# Tuning a nanobody against a MobA-like protein

The target is a MobA-like NTP transferase domain-containing protein from Candidatus Marinimicrobia.

Target sequence: MKGLKVGFIVAAAGLSRRHPPNKLLIEIDGKSVIRRTVESLLPLGFPVVVVLGYQADETRQVLRRLDSPTLQIVENVNYISGMASSLSTGIRALPEGLDYFGFLPGDKPFLSLTTIQSTLNFMTEHRPLILVPEFENLPGHPTYFSSTLRSEFYKLSGDTGGREILKKYAGSVETMVVDDPNITLDMDRWLESHGK

Starting nanobody, numbered sequentially rather than by an antibody scheme: QVQLVESGGGSVQPGGSLRLSCVVSGYSINSYPMGWFRQVPGKGLEWVSGITKRGIITYYADSVKGRFTISQDNAKNTVYLQMNSLKPEDTAMYYCAALGDSTIFEDGEDYWGKGTQVTVSS

Computed backbone of the complex, before any changes:
């Protein structure tokens, strides 16, 4: 596939700073949630930045065996201020010259490589400003933003999130219906994809 | 203020049974999926069982299927874990939790109990 350059940001800094245990460290069949999430992206060969915060040392430890030249782990010391600071931290760690930022939280352990590939194909064909994959009318992940929106992420504060960007550019948001419940993490859907 | 309080842990011989309770205050268990998790000291936290919103569908880790049953009582705002045919491998601290959905714009709120110890020894 020629030309499309994507960088992924895995938001794993957490807001549950006061609620041990950390759900990203939960093991499912011997692998942690965060490790499964990151492993689903690495075969694509694009840069992946994992942004840590709450329990950063423990989380880094479960990721240390993922020896990939495209994986970078960074720490957001301001993670308590909210997701906005984690997204900005991730963008600053990515290389220059990307076409898209792909954002997802660290608690998506069952993302399908096939589903992610289909979103990349859609972006190659349609070149949207923003792409939101959708399952059963629920927005999902990864959510993709053109790199031309970089400065918009730097304007976000701790009490605002990426929803402001979606609202501001609502006329340029494209949705793509996918038949994969794992793009939307809801505990019910996570249980359904694994407990059946 | 949201609180989850587990009870019903204790010591039992292999083959025995225990019933764990998780009393929830500050929200309705009918509004969020609930789960049971366990941790052996020095090991990672392991998912055990889950129940969907409104208590319609239940799920179990392979290691406990057929032996454990999750249920809820909406009138008491309580989630249960009935543990039968207990094995030494089931020895752990057991936690109930309500895990919030995270998005790229904000983390979901997670609520955890303090845990209740289950010990299975011969």

Every structure here, and every verdict on whether binding strengthens, weakens or holds, is computed rather than measured.

## Ile51Leu + Phe105His

Problem: With the starting nanobody as the template (the best design so far), what does Ile51Leu + Phe105His do?

Solution: It is predicted to be harmless, and the template stays. Either residue at CDR2 position 51 only grazes target Leu191. In CDR3, His105 loses contact with target Phe145 but hydrogen-bonds to the backbone of target Gly162 and Arg163, perhaps an even trade.

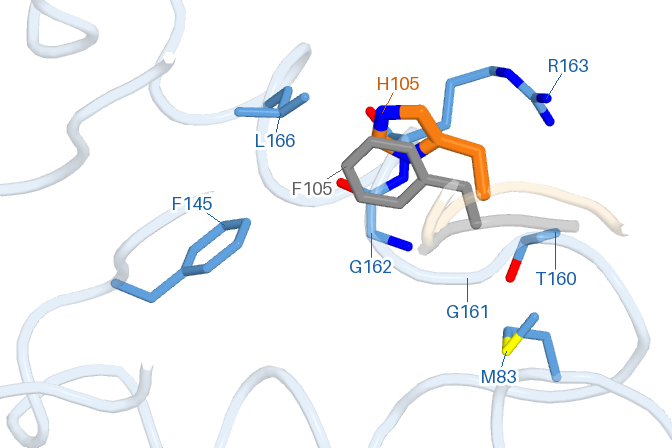
Phe105His near target Phe145, Gly162 and Arg163, with the old side chain gray, the new orange and target residues blue. The close-ups each come from a single predicted structure, whose polar contacts are dashed; the text goes by what most predictions agree on, which may be fewer bonds.

## Thr103Ser + Glu106Ser

Problem: What happens when Thr103Ser + Glu106Ser shortens two CDR3 side chains?

Solution: Affinity is expected to hold, leaving the template unchanged. Packing against target His141 fades and the salt bridge to target Arg163 disappears, while binder Ile104 gains a backbone hydrogen bond with target Gly162. Neither lost contact appears essential.

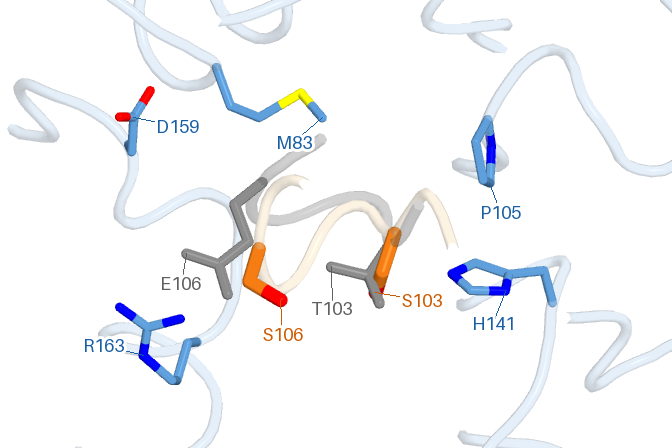
Thr103Ser + Glu106Ser beside target His141 and Arg163.

## Ile104Leu + Phe105Tyr

Problem: How does CDR3 take the conservative pair Ile104Leu + Phe105Tyr?

Solution: This step is predicted to be neutral and is not kept. Leu104 still meets target Phe103 and Phe145, exchanging target Leu104 and Thr143 for Leu87 and Gly162. Tyr105 retains target Arg163 and Leu166. This largely hydrophobic patch seems to accept different shapes.

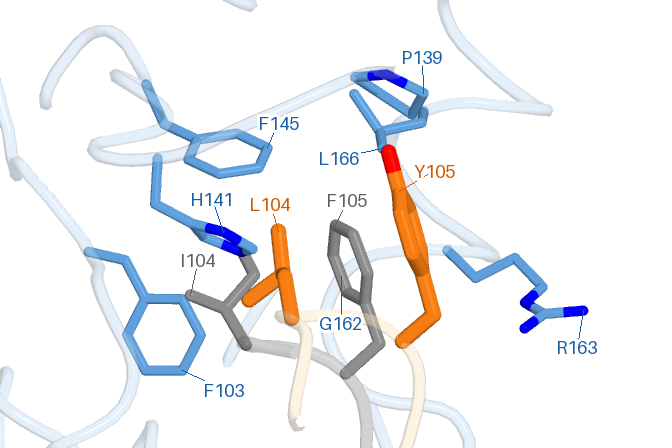
Ile104Leu + Phe105Tyr among target Phe103, Phe145 and Arg163.

## Lys53Arg + Phe105Leu

Problem: Does Lys53Arg + Phe105Leu change the picture?

Solution: Little change in affinity is expected, so the template stands. In CDR2, Arg53 adds salt bridges to target Asp186 and Asp188, while the smaller Leu105 loses target Phe145 and Leu166. Gain and loss may cancel, or both may be minor.

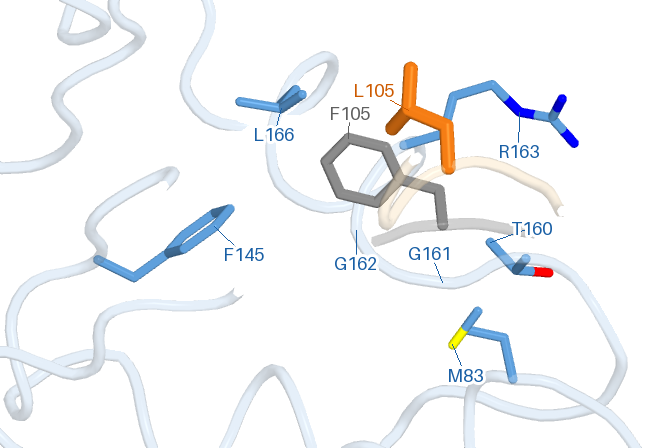
Phe105Leu with target Phe145, Arg163 and Leu166.

## Thr52Ser + Ser102Asp

Problem: What comes of Thr52Ser + Ser102Asp, in CDR2 and CDR3?

Solution: The pair is expected to enhance affinity and becomes the template. Ser102's hydrogen bond to target Lys23 gives way to a salt bridge, and Asp102 hydrogen-bonds to target Asp107 and Lys108 through backbone atoms. This plausibly outweighs repulsion from target Asp107. Ser52 eases off target Asp188, and framework Trp47 gains contact with target Glu27 and Ile28. Neither substitution can take sole credit.

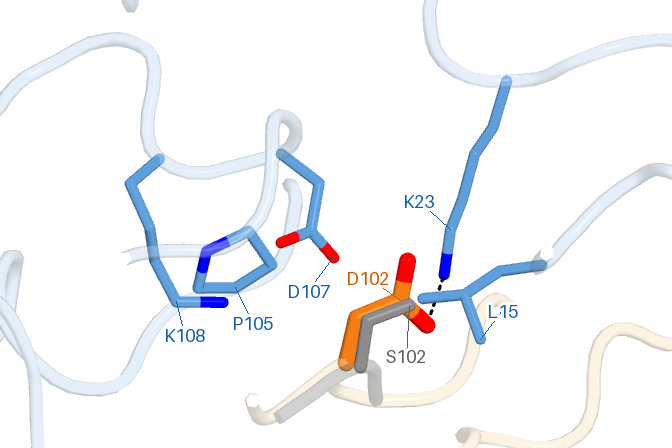
Ser102Asp near target Lys23, Asp107 and Lys108.

## Leu99Phe + Asp110Val

Problem: How do the ends of CDR3 respond to Leu99Phe + Asp110Val?

Solution: The step is predicted to be very harmful, leaving no reliable bound structure. In the template, Leu99 rests against target Met187 and Asp110 pairs with target Lys23. Valine cannot form that salt bridge, and phenylalanine may fit poorly.

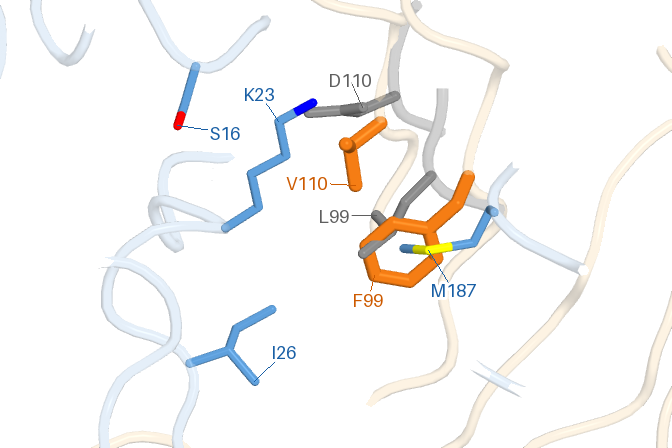
Leu99Phe + Asp110Val with target Lys23 and Met187.

## Ile51Tyr + Ile104Asn

Problem: What if two isoleucines become more polar, through Ile51Tyr + Ile104Asn?

Solution: This is expected to hurt badly, and the nanobody's placement becomes uncertain. Ile104 lies against target Phe103, Leu104 and Phe145, where burying an amide is probably costly. Ile51 hardly meets the target, though tyrosine there could disturb the nanobody itself.

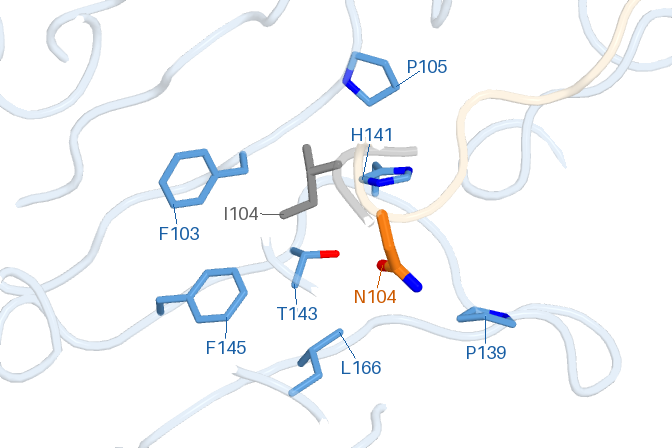
Ile104Asn with target Phe103, Thr143 and Phe145.

## Leu99Asn + Gly100Tyr

Problem: Where does Leu99Asn + Gly100Tyr lead?

Solution: It is expected to reduce affinity sharply, with no trustworthy complex to inspect. Asparagine is probably a poor replacement for leucine against target Met187. Gly100 makes a backbone hydrogen bond to target Lys23, and tyrosine may restrict the loop there.

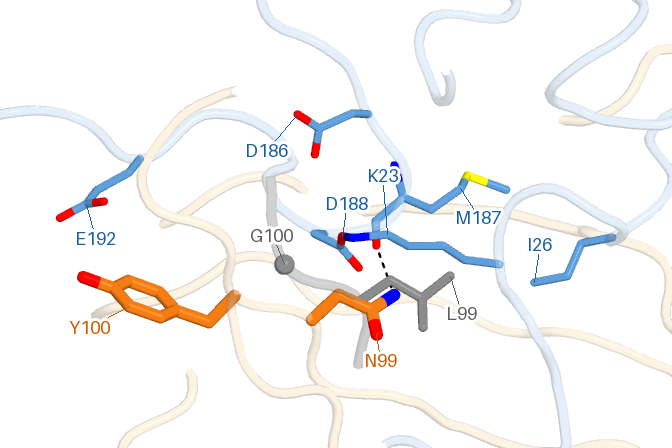
Leu99Asn + Gly100Tyr with target Lys23 and Met187.

## Gly100Arg + Thr103Ala

Problem: What is the effect of Gly100Arg + Thr103Ala?

Solution: The pair is predicted to be strongly harmful. Arg100 keeps the backbone bond to target Lys23, Ala103 only brushes target His141, and binder Trp47 loses target Glu27 and Ile28. Since serine at 103 is tolerated with a similar loss of packing, replacing glycine is the likelier cause, though the contacts do not settle it.

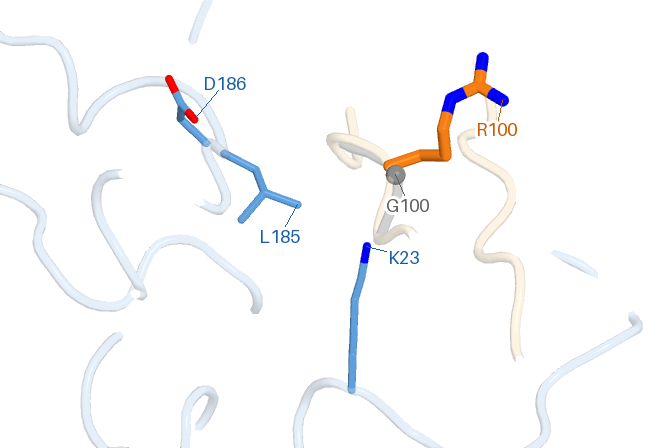
Gly100Arg beside target Lys23, Leu185 and Asp186.

## Ile57Arg + Ile104Met

Problem: How does the template fare with Ile57Arg + Ile104Met?

Solution: This step is predicted to be helpful and gives the new template. In CDR2, Ile57 has no stable partner, whereas the long, positive Arg57 forms a salt bridge with target Glu192. Flexible, nonpolar Met104 keeps the packing against target Phe103, Thr143 and Phe145, though not target Leu104. The new charge pair is a plausible explanation, but methionine may contribute too.

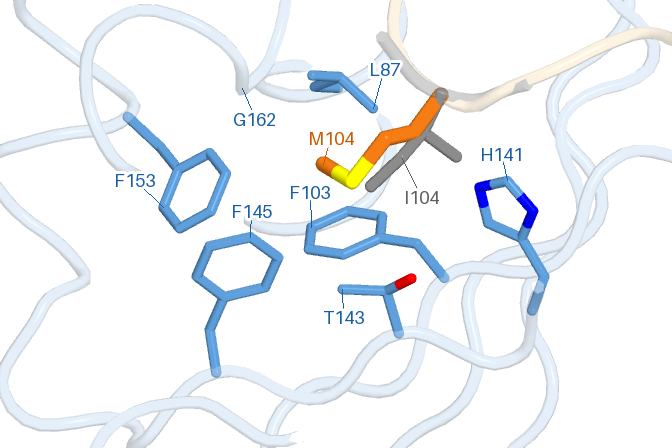
Ile104Met among target Phe103, Thr143 and Phe145.

## Leu99Glu + Glu109Tyr

Problem: What follows when Leu99Glu + Glu109Tyr relocates a CDR3 charge?

Solution: Predicted affinity falls steeply, and no dependable binding mode emerges. Glu109 has no lasting target contact, while Leu99 sits against target Met187 and Trp190. A carboxylate on that greasy surface is the more obvious suspect.

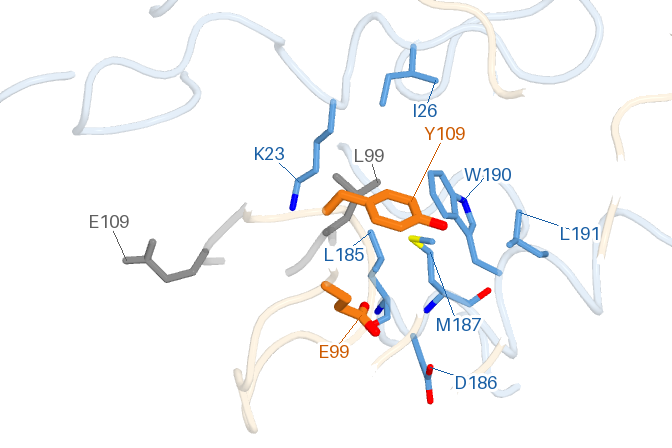
Leu99Glu + Glu109Tyr, overlaid on the template's pose, near target Met187 and Trp190.

## Gly100Leu + Asp101Tyr

Problem: What do the larger side chains of Gly100Leu + Asp101Tyr bring?

Solution: They are expected to hurt greatly, and the bound arrangement is unresolved. Tyrosine cannot reproduce Asp101's salt bridge to target Lys108, and leucine may strain the backbone where Gly100 meets target Lys23.

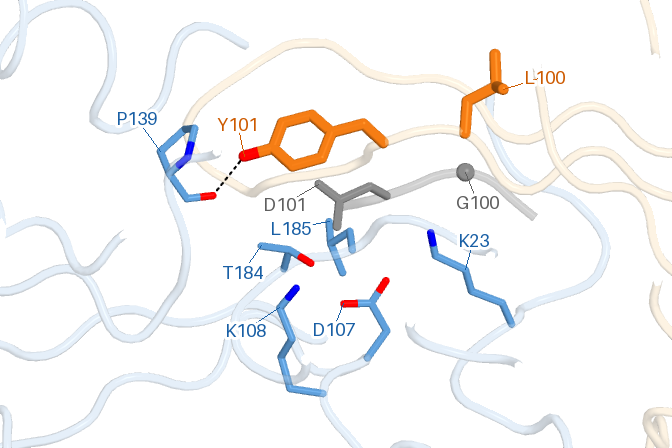
Gly100Leu + Asp101Tyr with target Lys23, Lys108 and Leu185.

## Ser52Thr + Asp102Ser

Problem: What if Ser52Thr + Asp102Ser restores two starting residues?

Solution: The reversal is expected to reduce affinity. Both residues at 52 contact target Asp188, but Ser102 offers target Lys23 a hydrogen bond in place of a salt bridge. That probably matters more than the bridge binder Glu106 regains with target Arg163.

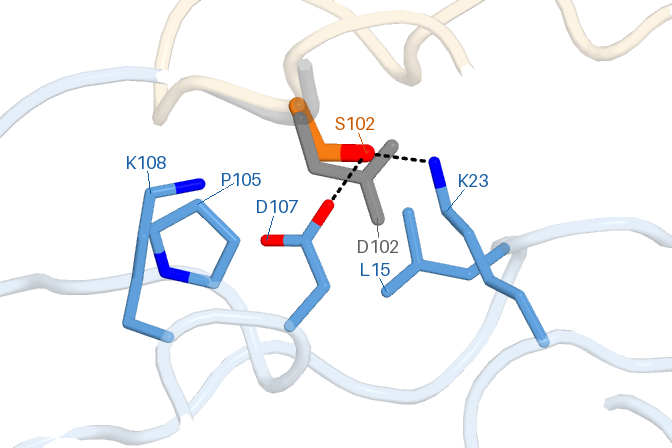
Asp102Ser near target Lys23, Pro105 and Asp107.

## Gly35Ser + Asp101Trp

Problem: How does Gly35Ser + Asp101Trp, spanning CDR1 and CDR3, turn out?

Solution: It is predicted to be very harmful. Trp101 spreads onto target Met187 and Trp190 but gives up the salt bridge to target Lys108 and a hydrogen bond to target Leu185. Ser35, like glycine, scarcely reaches the target, and binder Lys53 loses its bridge to target Asp186. Extra packing apparently does not offset these changes.

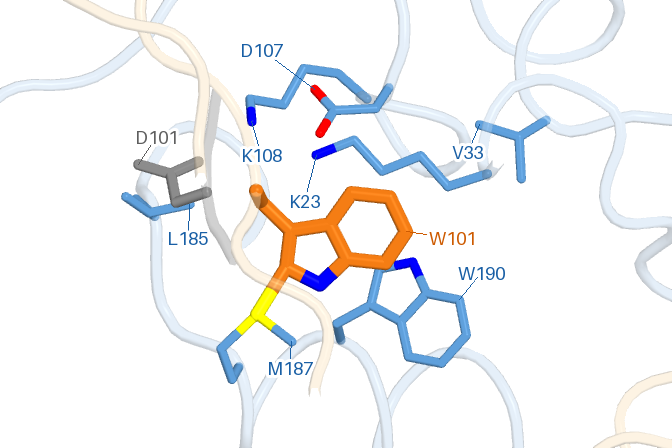
Asp101Trp among target Lys108, Met187 and Trp190.

## Leu99Ile + Phe105Arg

Problem: What does Leu99Ile + Phe105Arg do to CDR3?

Solution: It is expected to reduce affinity severely, with no convincing placement on the target. Phe105 lies against target Arg163, which could repel an arginine. Isoleucine branches closer to the backbone than leucine and may also sit badly against target Met187 and Trp190.

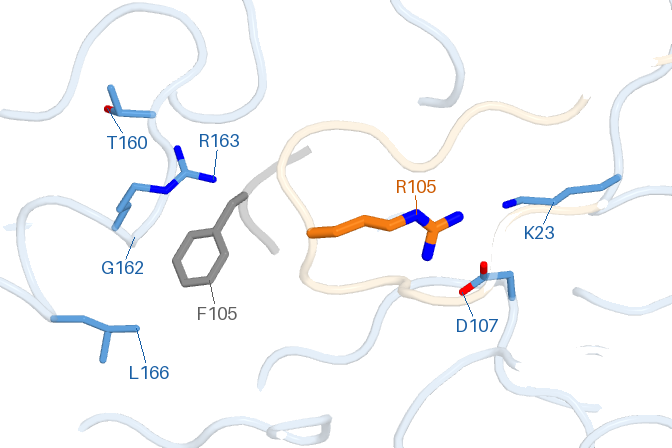
Phe105Arg, overlaid on the template's pose, near target Arg163 and Leu166.

## Asp102Ser + Met104Ile

Problem: What results from returning to the starting CDR3 with Asp102Ser + Met104Ile?

Solution: This is expected to hurt, so the template is retained. Ile104 covers much the same patch as methionine but lacks the backbone hydrogen bond to target His141. Salt bridges also vanish between position 102 and target Lys23, and between binder Arg57 and target Glu192, so the cost may be shared.

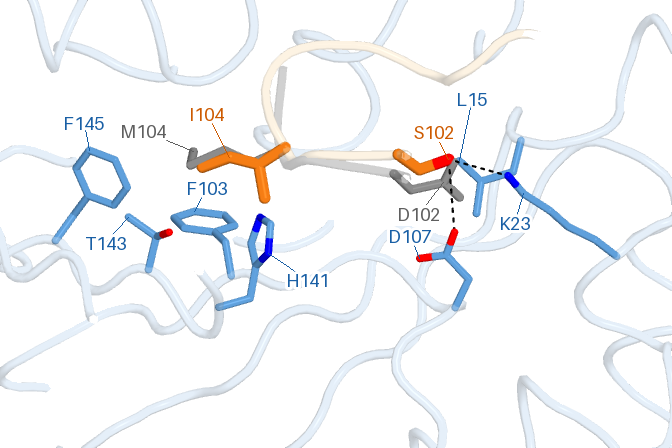
Asp102Ser + Met104Ile with target Lys23, Phe103 and His141.

## Thr52Ser + Ile57Arg + Ser102Asp + Ile104Met

The best design carries these four substitutions. It is predicted to bind far better than the start, with moderate confidence in the modelled interface.

Final sequence: QVQLVESGGGSVQPGGSLRLSCVVSGYSINSYPMGWFRQVPGKGLEWVSGISKRGIRTYYADSVKGRFTISQDNAKNTVYLQMNSLKPEDTAMYYCAALGDDTMFEDGEDYWGKGTQVTVSS

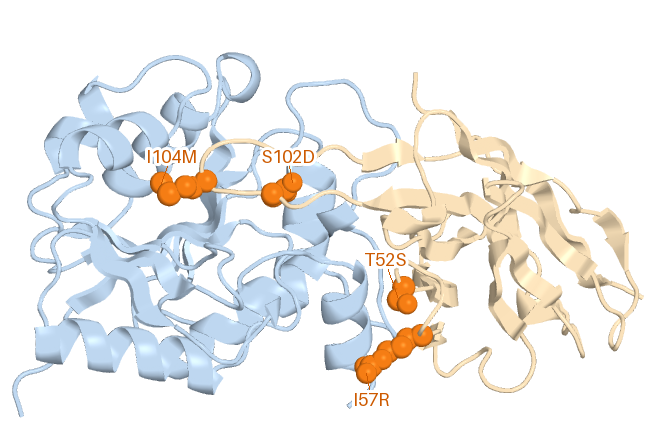
The final complex, with the target pale blue, the binder pale orange and substituted side chains as orange spheres.

## What this target wants

The predictions favor a CDR3 whose Asp102 and Asp110 pair with target Lys23, and whose Asp101 pairs with target Lys108. They also favor a nonpolar residue at 104 (methionine, isoleucine or leucine) against target Phe103 and Phe145, and Leu99 against target Met187 and Trp190. In CDR2, positive Lys53 and Arg57 complement target Asp186 and Glu192, while framework Phe37, Leu45, Trp47 and Trp112 cover the target loop from Ile26 to Ile28.

Binder positions 103 and 106 tolerate serine, and 105 accepts histidine, tyrosine or leucine. The predictions argue against replacing Leu99, Gly100, Asp101, Asp102 or Asp110, and against asparagine at 104 or arginine at 105. Because every step pairs two substitutions, these single-position preferences remain inferences.